Interviewer: What is the target, and where is its site?

Designer: It is a BolA family transcriptional regulator. The binder, an antibody Fv, faces a site made of helices, strands and neighbouring loops. All structures and outcomes here are a model's predictions, plausible but not verified by measurement.

Interviewer: The target sequence is: MQAEDVKSLLQEKLPGTQVEVEGEGCNFQLNLISDELAGQSPVKRQQQVYAHLNAWIADGSIHAVTMKFFSRAAWAERS

The starting design is: VH: QVQLVQSGAEVKKPGASVKVSCKASGYTFTNYNMHWVRQAPGQGLEWMGYIDPGSGSTKYNEKFRGKATMTSDTSASTAYMELSSLRSDDTAVYYCARDMPIKTYLAYWGQGTTVTVSS VL: DIVMTQSPSTLSASVGDRVTITCKASQDVEYVVAWYQQKPGKAPKLLISDTSTLQSGVPSRFSGSGSGTEFTLTISSLQPDDFATYFCQQAQGFTITFGQGTKLEIK

How do we name residues?

Designer: H: and L: mark the binder's heavy and light chains, and target residues have no prefix. Numbering is sequential along each chain.

Interviewer: The first trial is L:Y31V, in CDR-L1. The tyrosine rests against P42, V43 and Q46, and hydrogen-bonds to Q46. Is this a gain or a loss for binding, in your view?

Designer: Seemingly neither; the prediction is a wash, so the starting design stays. Valine reaches only P42, which L:E30 stops touching. The ring and its hydrogen bond appear dispensable.

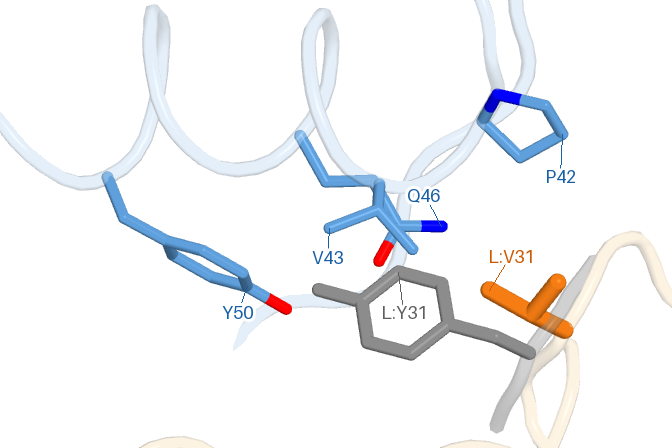
L:Y31V near P42, V43 and Q46, with the old side chain gray, the new one orange and target residues blue. Here and below, any dashes link polar atoms that lie close in one sampled model; only those that persist from model to model count as bonds in the text.

Interviewer: In CDR-H1, H:N33 hydrogen-bonds to N27 and H63. Any binding penalty from H:N33H?

Designer: Yes, a predicted penalty, and asparagine stays. The variant cannot be placed reliably, so its contacts are unknown. The bulkier ring may be unable to reproduce the amide's hydrogen bonds.

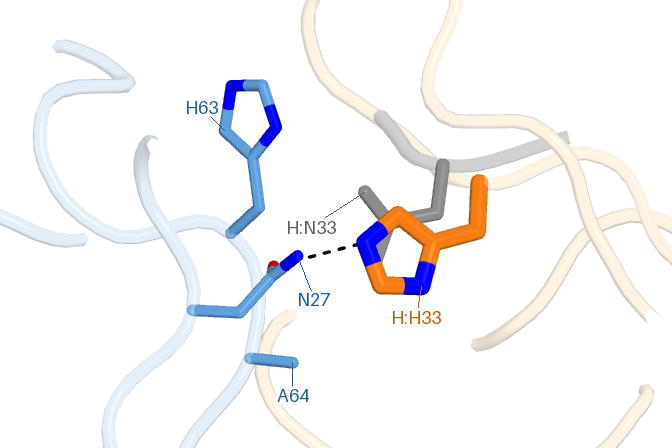
H:N33H with target residues N27, H63 and A64.

Interviewer: L:E30 touches P42 and forms a salt bridge with R45, while L:Y31 covers P42, V43 and Q46. How is binding affected by L:E30L together with L:Y31T?

Designer: Negatively, the model suggests, so neither is kept. No dependable structure emerges. Leucine cannot pair with arginine's charge, which is a plausible cause, but the two mutations' effects cannot be separated.

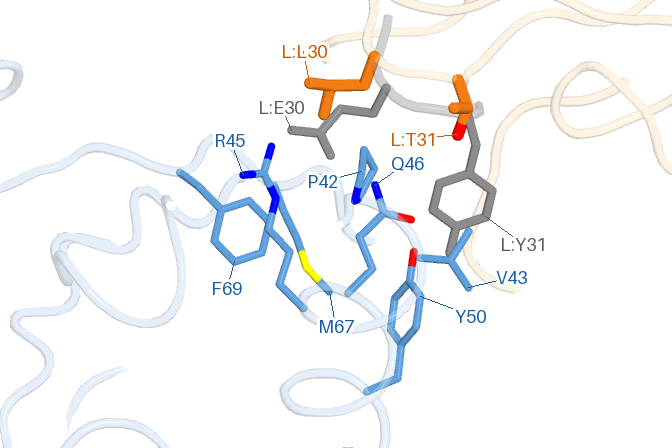
L:E30L and L:Y31T near target residues P42, V43, R45 and Q46.

Interviewer: In CDR-L3, L:F94 lies across the strand residues N27, F28 and Q29. Does L:F94L strengthen or weaken the complex?

Designer: It is predicted to strengthen it, making this the best design so far. Leucine still meets N27 and F28, though not Q29. A smaller side chain may fit this strand more comfortably than the rigid ring.

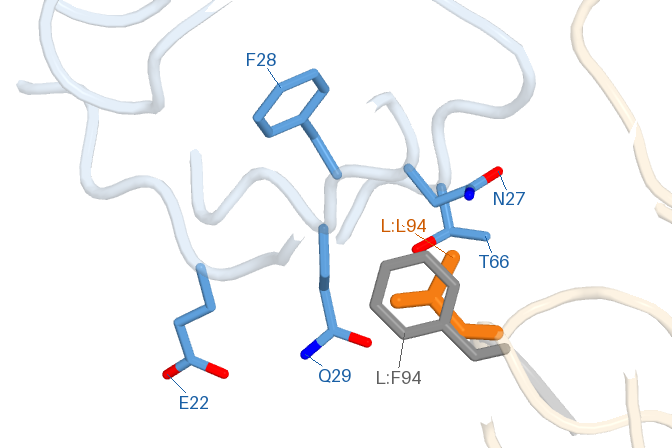
L:F94L beside target residues N27, F28 and Q29.

Interviewer: L:L94T replaces that new leucine against N27 and F28. Tell me if it compromises binding.

Designer: No, predicted binding is intact, but without a gain leucine stays. Threonine leans on Q29 instead, while L:E30 and L:Q92 gain hydrogen bonds to Q46. Modest size may matter more here than a purely hydrophobic surface.

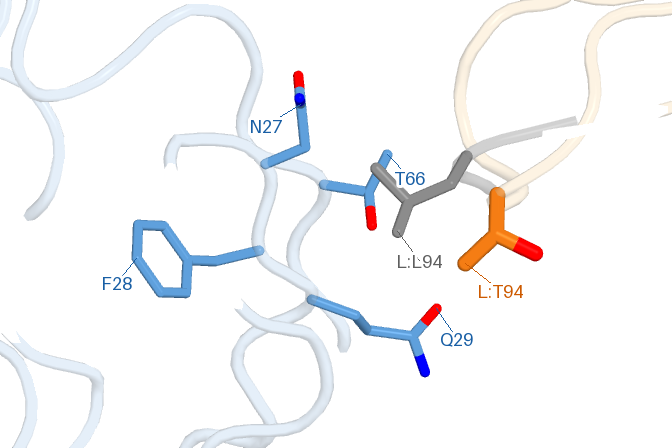
L:L94T with target residues N27, F28, Q29 and T66.

Interviewer: In CDR-H3, H:I102 nestles against Y50 and I57, and its backbone hydrogen-bonds to those of H63 and V65. If we make H:I102M, do we lose affinity?

Designer: No, computed affinity is kept, and the best design so far is unchanged. Methionine makes the same contacts, backbone bonds included, which probably explains the tie.

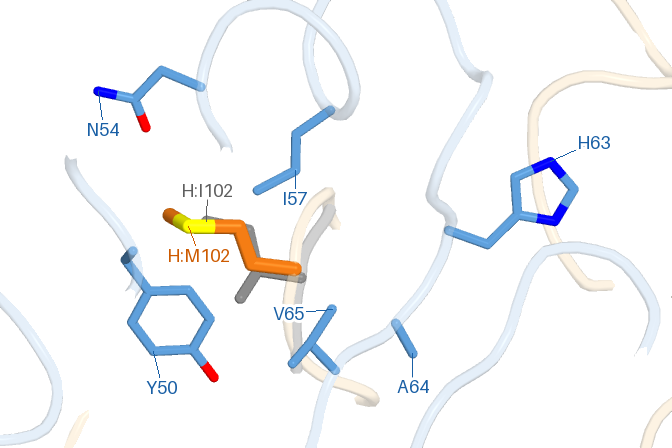
H:I102M among target residues Y50, I57, H63 and V65.

Interviewer: In the same loop, H:M100 only grazes H63. Would you call H:M100V a gain or a loss?

Designer: Seemingly a wash in the model, so methionine remains. Valine is just as marginal against H63, suggesting that neither side chain contributes much to the interface.

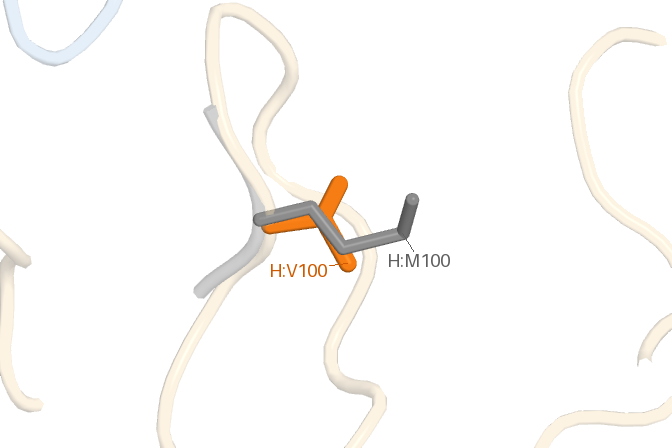
A close-up of H:M100V.

Interviewer: Back in CDR-H1, H:Y32 has only a faint contact with H63. Any binding penalty from H:Y32Q?

Designer: None is predicted, and no bonus either, so tyrosine stays. Glutamine also just brushes H63, and its amide apparently finds no useful partner on the target.

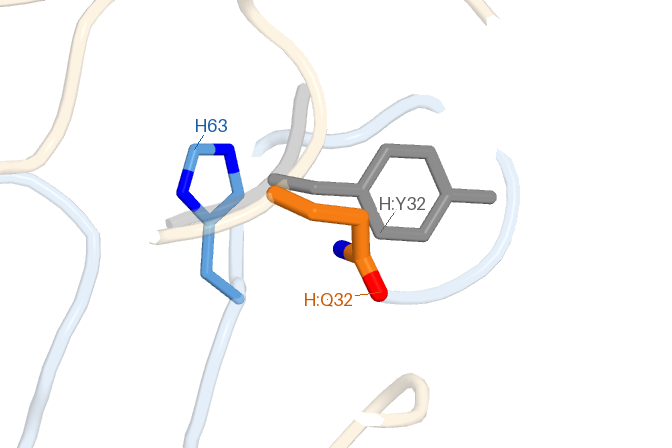
H:Y32Q beside target residue H63.

Interviewer: H:T104, in CDR-H3, scarcely reaches A64. How is binding affected by H:T104L?

Designer: Positively, by prediction, and this becomes the best design so far. Leucine settles against A64, and L:L94 picks up Q29. The longer, nonpolar side chain probably covers alanine's methyl group better than threonine can.

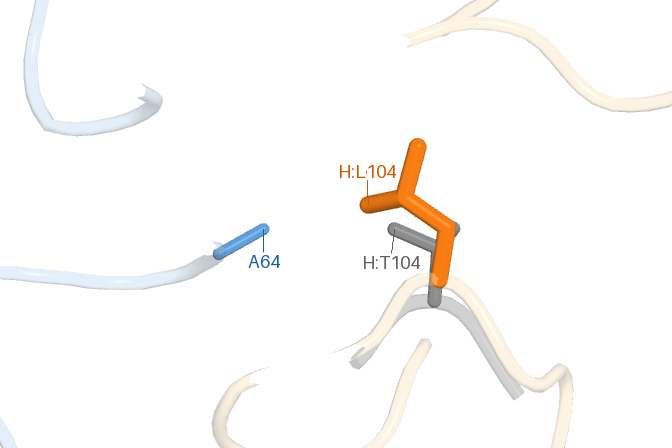
H:T104L beside target residue A64.

Interviewer: In CDR-H2, H:Y50 rests on N27. Does H:Y50E strengthen or weaken the complex?

Designer: It weakens the modelled complex greatly, so tyrosine is retained. There is no trustworthy structure to inspect. My inference is that glutamate removes a broad supporting surface and puts a charge where it is poorly accommodated.

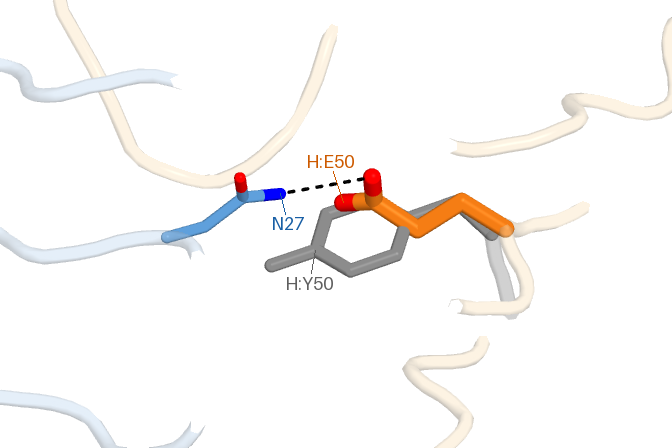
H:Y50E beside target residue N27.

Interviewer: H:I102V shortens the isoleucine that touches Y50 and I57 and pairs its backbone with H63 and V65. Tell me if that compromises binding.

Designer: No, binding is expected to be intact, though no better, so valine is not adopted. It preserves all those contacts, so trimming one carbon seems to change little.

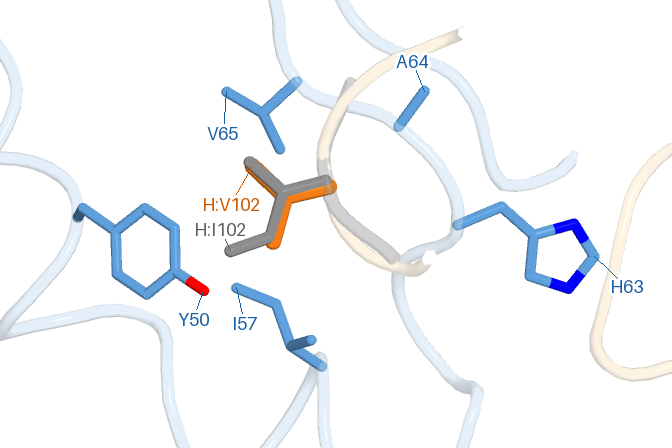
H:I102V among target residues Y50, I57, H63 and V65.

Interviewer: H:I102G removes the side chain lying against Y50 and I57 altogether. If we make it, do we lose affinity?

Designer: No, we gain a great deal of predicted affinity, and this is now the best design so far. Glycine keeps the backbone bonds to H63 and V65, and its backbone adds one to Y50. Elsewhere, H:N31 meets G60, and the backbones of L:G93 and L:L94 hydrogen-bond to Q29 and T66 respectively, while L:Y31 loses its bond to Q46.

Since isoleucine, methionine and valine perform alike, having no side chain may let the loop bend or seat in a way that none of them allows.

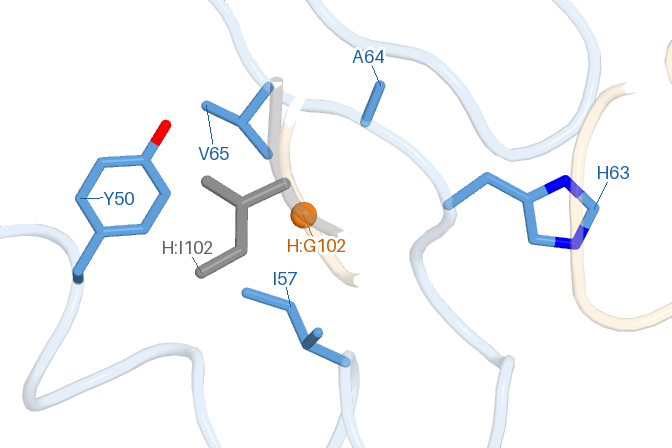
H:I102G among target residues Y50, I57, H63 and V65.

Interviewer: On this background, L:Y31 still contacts P42, V43 and Q46. Is L:Y31V a gain or a loss here?

Designer: Seemingly neither in the predictions, so it is set aside. Valine touches P42 and V43. L:E30 leaves P42 and hydrogen-bonds to the backbone of F69, L:Q92 meets K68, and H:N33 loses its bond to H63. These shifts may roughly cancel.

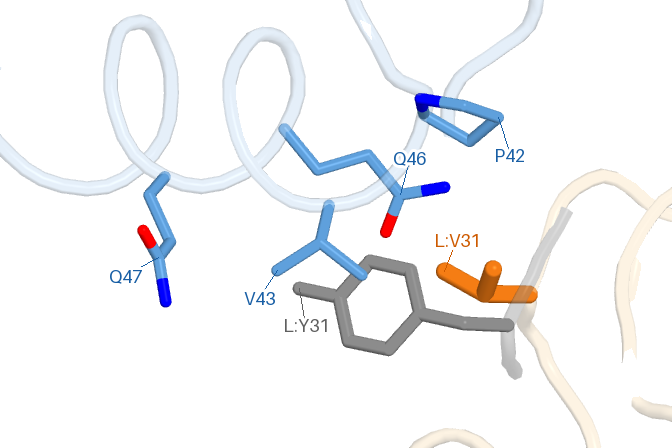
L:Y31V near target residues P42, V43, Q46 and Q47.

Interviewer: H:G54, in CDR-H2, has no consistent target contact, while L:Y31 sits on P42, V43 and Q46. Any binding penalty from H:G54K with L:Y31I?

Designer: None; the pair is a predicted bonus, and both join the best design so far. Lysine lies against C26, and isoleucine against V43 and Q46. H:D52 gains packing with C26 but loses its hydrogen bond to N27, L:E30 trades P42 for F69, and L:L94 stops packing against T66. Better coverage of the C26 loop or a neater fit on the helix could be responsible, but neither mutation is tested alone.

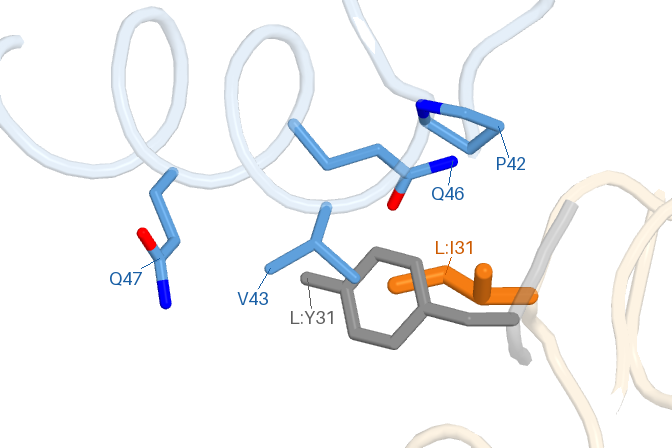
L:Y31I near target residues P42, V43, Q46 and Q47.

Interviewer: In CDR-L3, L:Q92 hydrogen-bonds to the backbone of M67 and leans on K68. How is binding affected by L:Q92E?

Designer: It isn't, really, according to the model, so glutamine stays. Glutamate only skims M67 and K68, forming no salt bridge despite the nearby lysine. L:L94 regains its packing against T66, which may compensate.

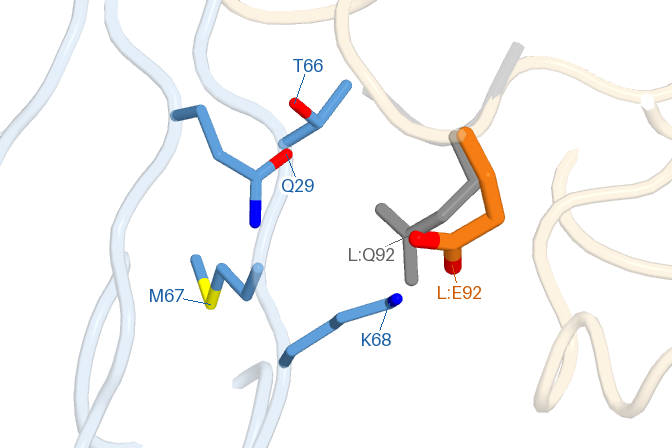
L:Q92E with target residues T66, M67 and K68.

Interviewer: L:I31 contacts V43 and Q46, and L:Q92 engages M67 and K68. Does L:I31V with L:Q92Y strengthen or weaken the complex?

Designer: It is predicted to do neither, and the pair is not carried forward. Valine meets P42 and V43, while tyrosine rests on K68 without the bond to M67. L:E30 swaps F69 for P42 and hydrogen-bonds to Q46, and L:G93 loses its backbone bonds to Q29 and T66. The contacts do not clearly explain why those losses are tolerated.

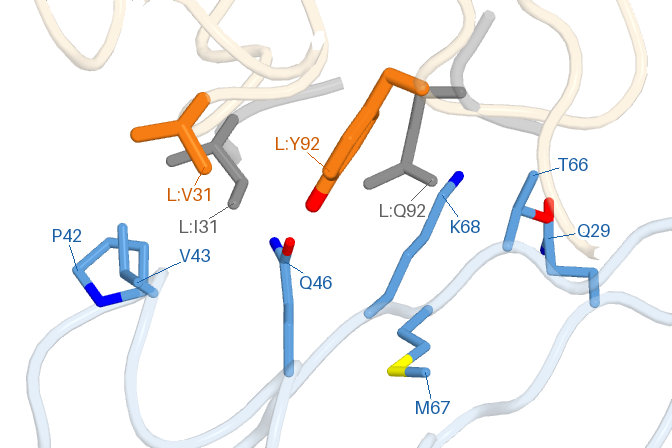
L:I31V and L:Q92Y near target residues P42, V43, Q46, M67 and K68.

Interviewer: Which design is best overall?

Designer: The one carrying H:G54K, H:I102G, H:T104L, L:Y31I and L:F94L. It is predicted to bind far better than the start, and its interface is modelled with confidence.

Its sequence is: VH: QVQLVQSGAEVKKPGASVKVSCKASGYTFTNYNMHWVRQAPGQGLEWMGYIDPKSGSTKYNEKFRGKATMTSDTSASTAYMELSSLRSDDTAVYYCARDMPGKLYLAYWGQGTTVTVSS VL: DIVMTQSPSTLSASVGDRVTITCKASQDVEIVVAWYQQKPGKAPKLLISDTSTLQSGVPSRFSGSGSGTEFTLTISSLQPDDFATYFCQQAQGLTITFGQGTKLEIK

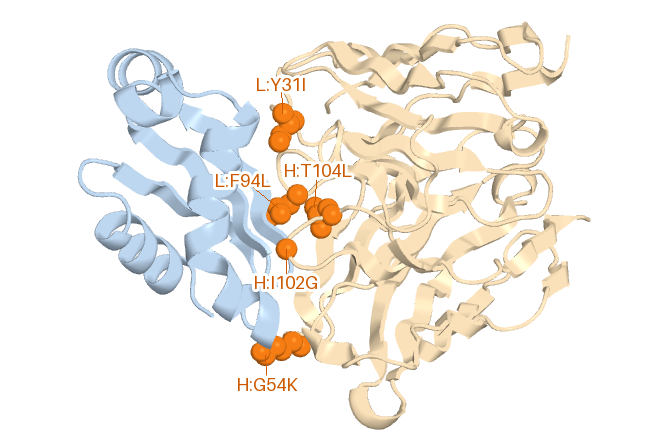
The whole final complex, with the target pale blue, the binder pale orange and side chains that differ from the start as orange spheres.

Interviewer: So what does this target want from a binder?

Designer: The predictions favor backbone contact from CDR-H3, with glycine at H:102 hydrogen-bonding to Y50, H63 and V65. They also favor leucine at H:104 over A64, and something smaller than phenylalanine, such as leucine or threonine, at L:94 along the N27 to Q29 strand. Lysine at H:54 by C26 and isoleucine at L:31 on the helix are favored as a pair.

Around these, H:T30, H:N31, H:N33 and H:D52 hydrogen-bond to H63, the aromatic H:Y50 covers N27, and the acidic L:E30 pairs with R45. H:32, H:100 and L:92 tolerate the substitutions tried, as L:31 does valine. The predictions argue against histidine at H:33, against combining L:E30L with L:Y31T, and most strongly against replacing the ring of H:Y50 with glutamate.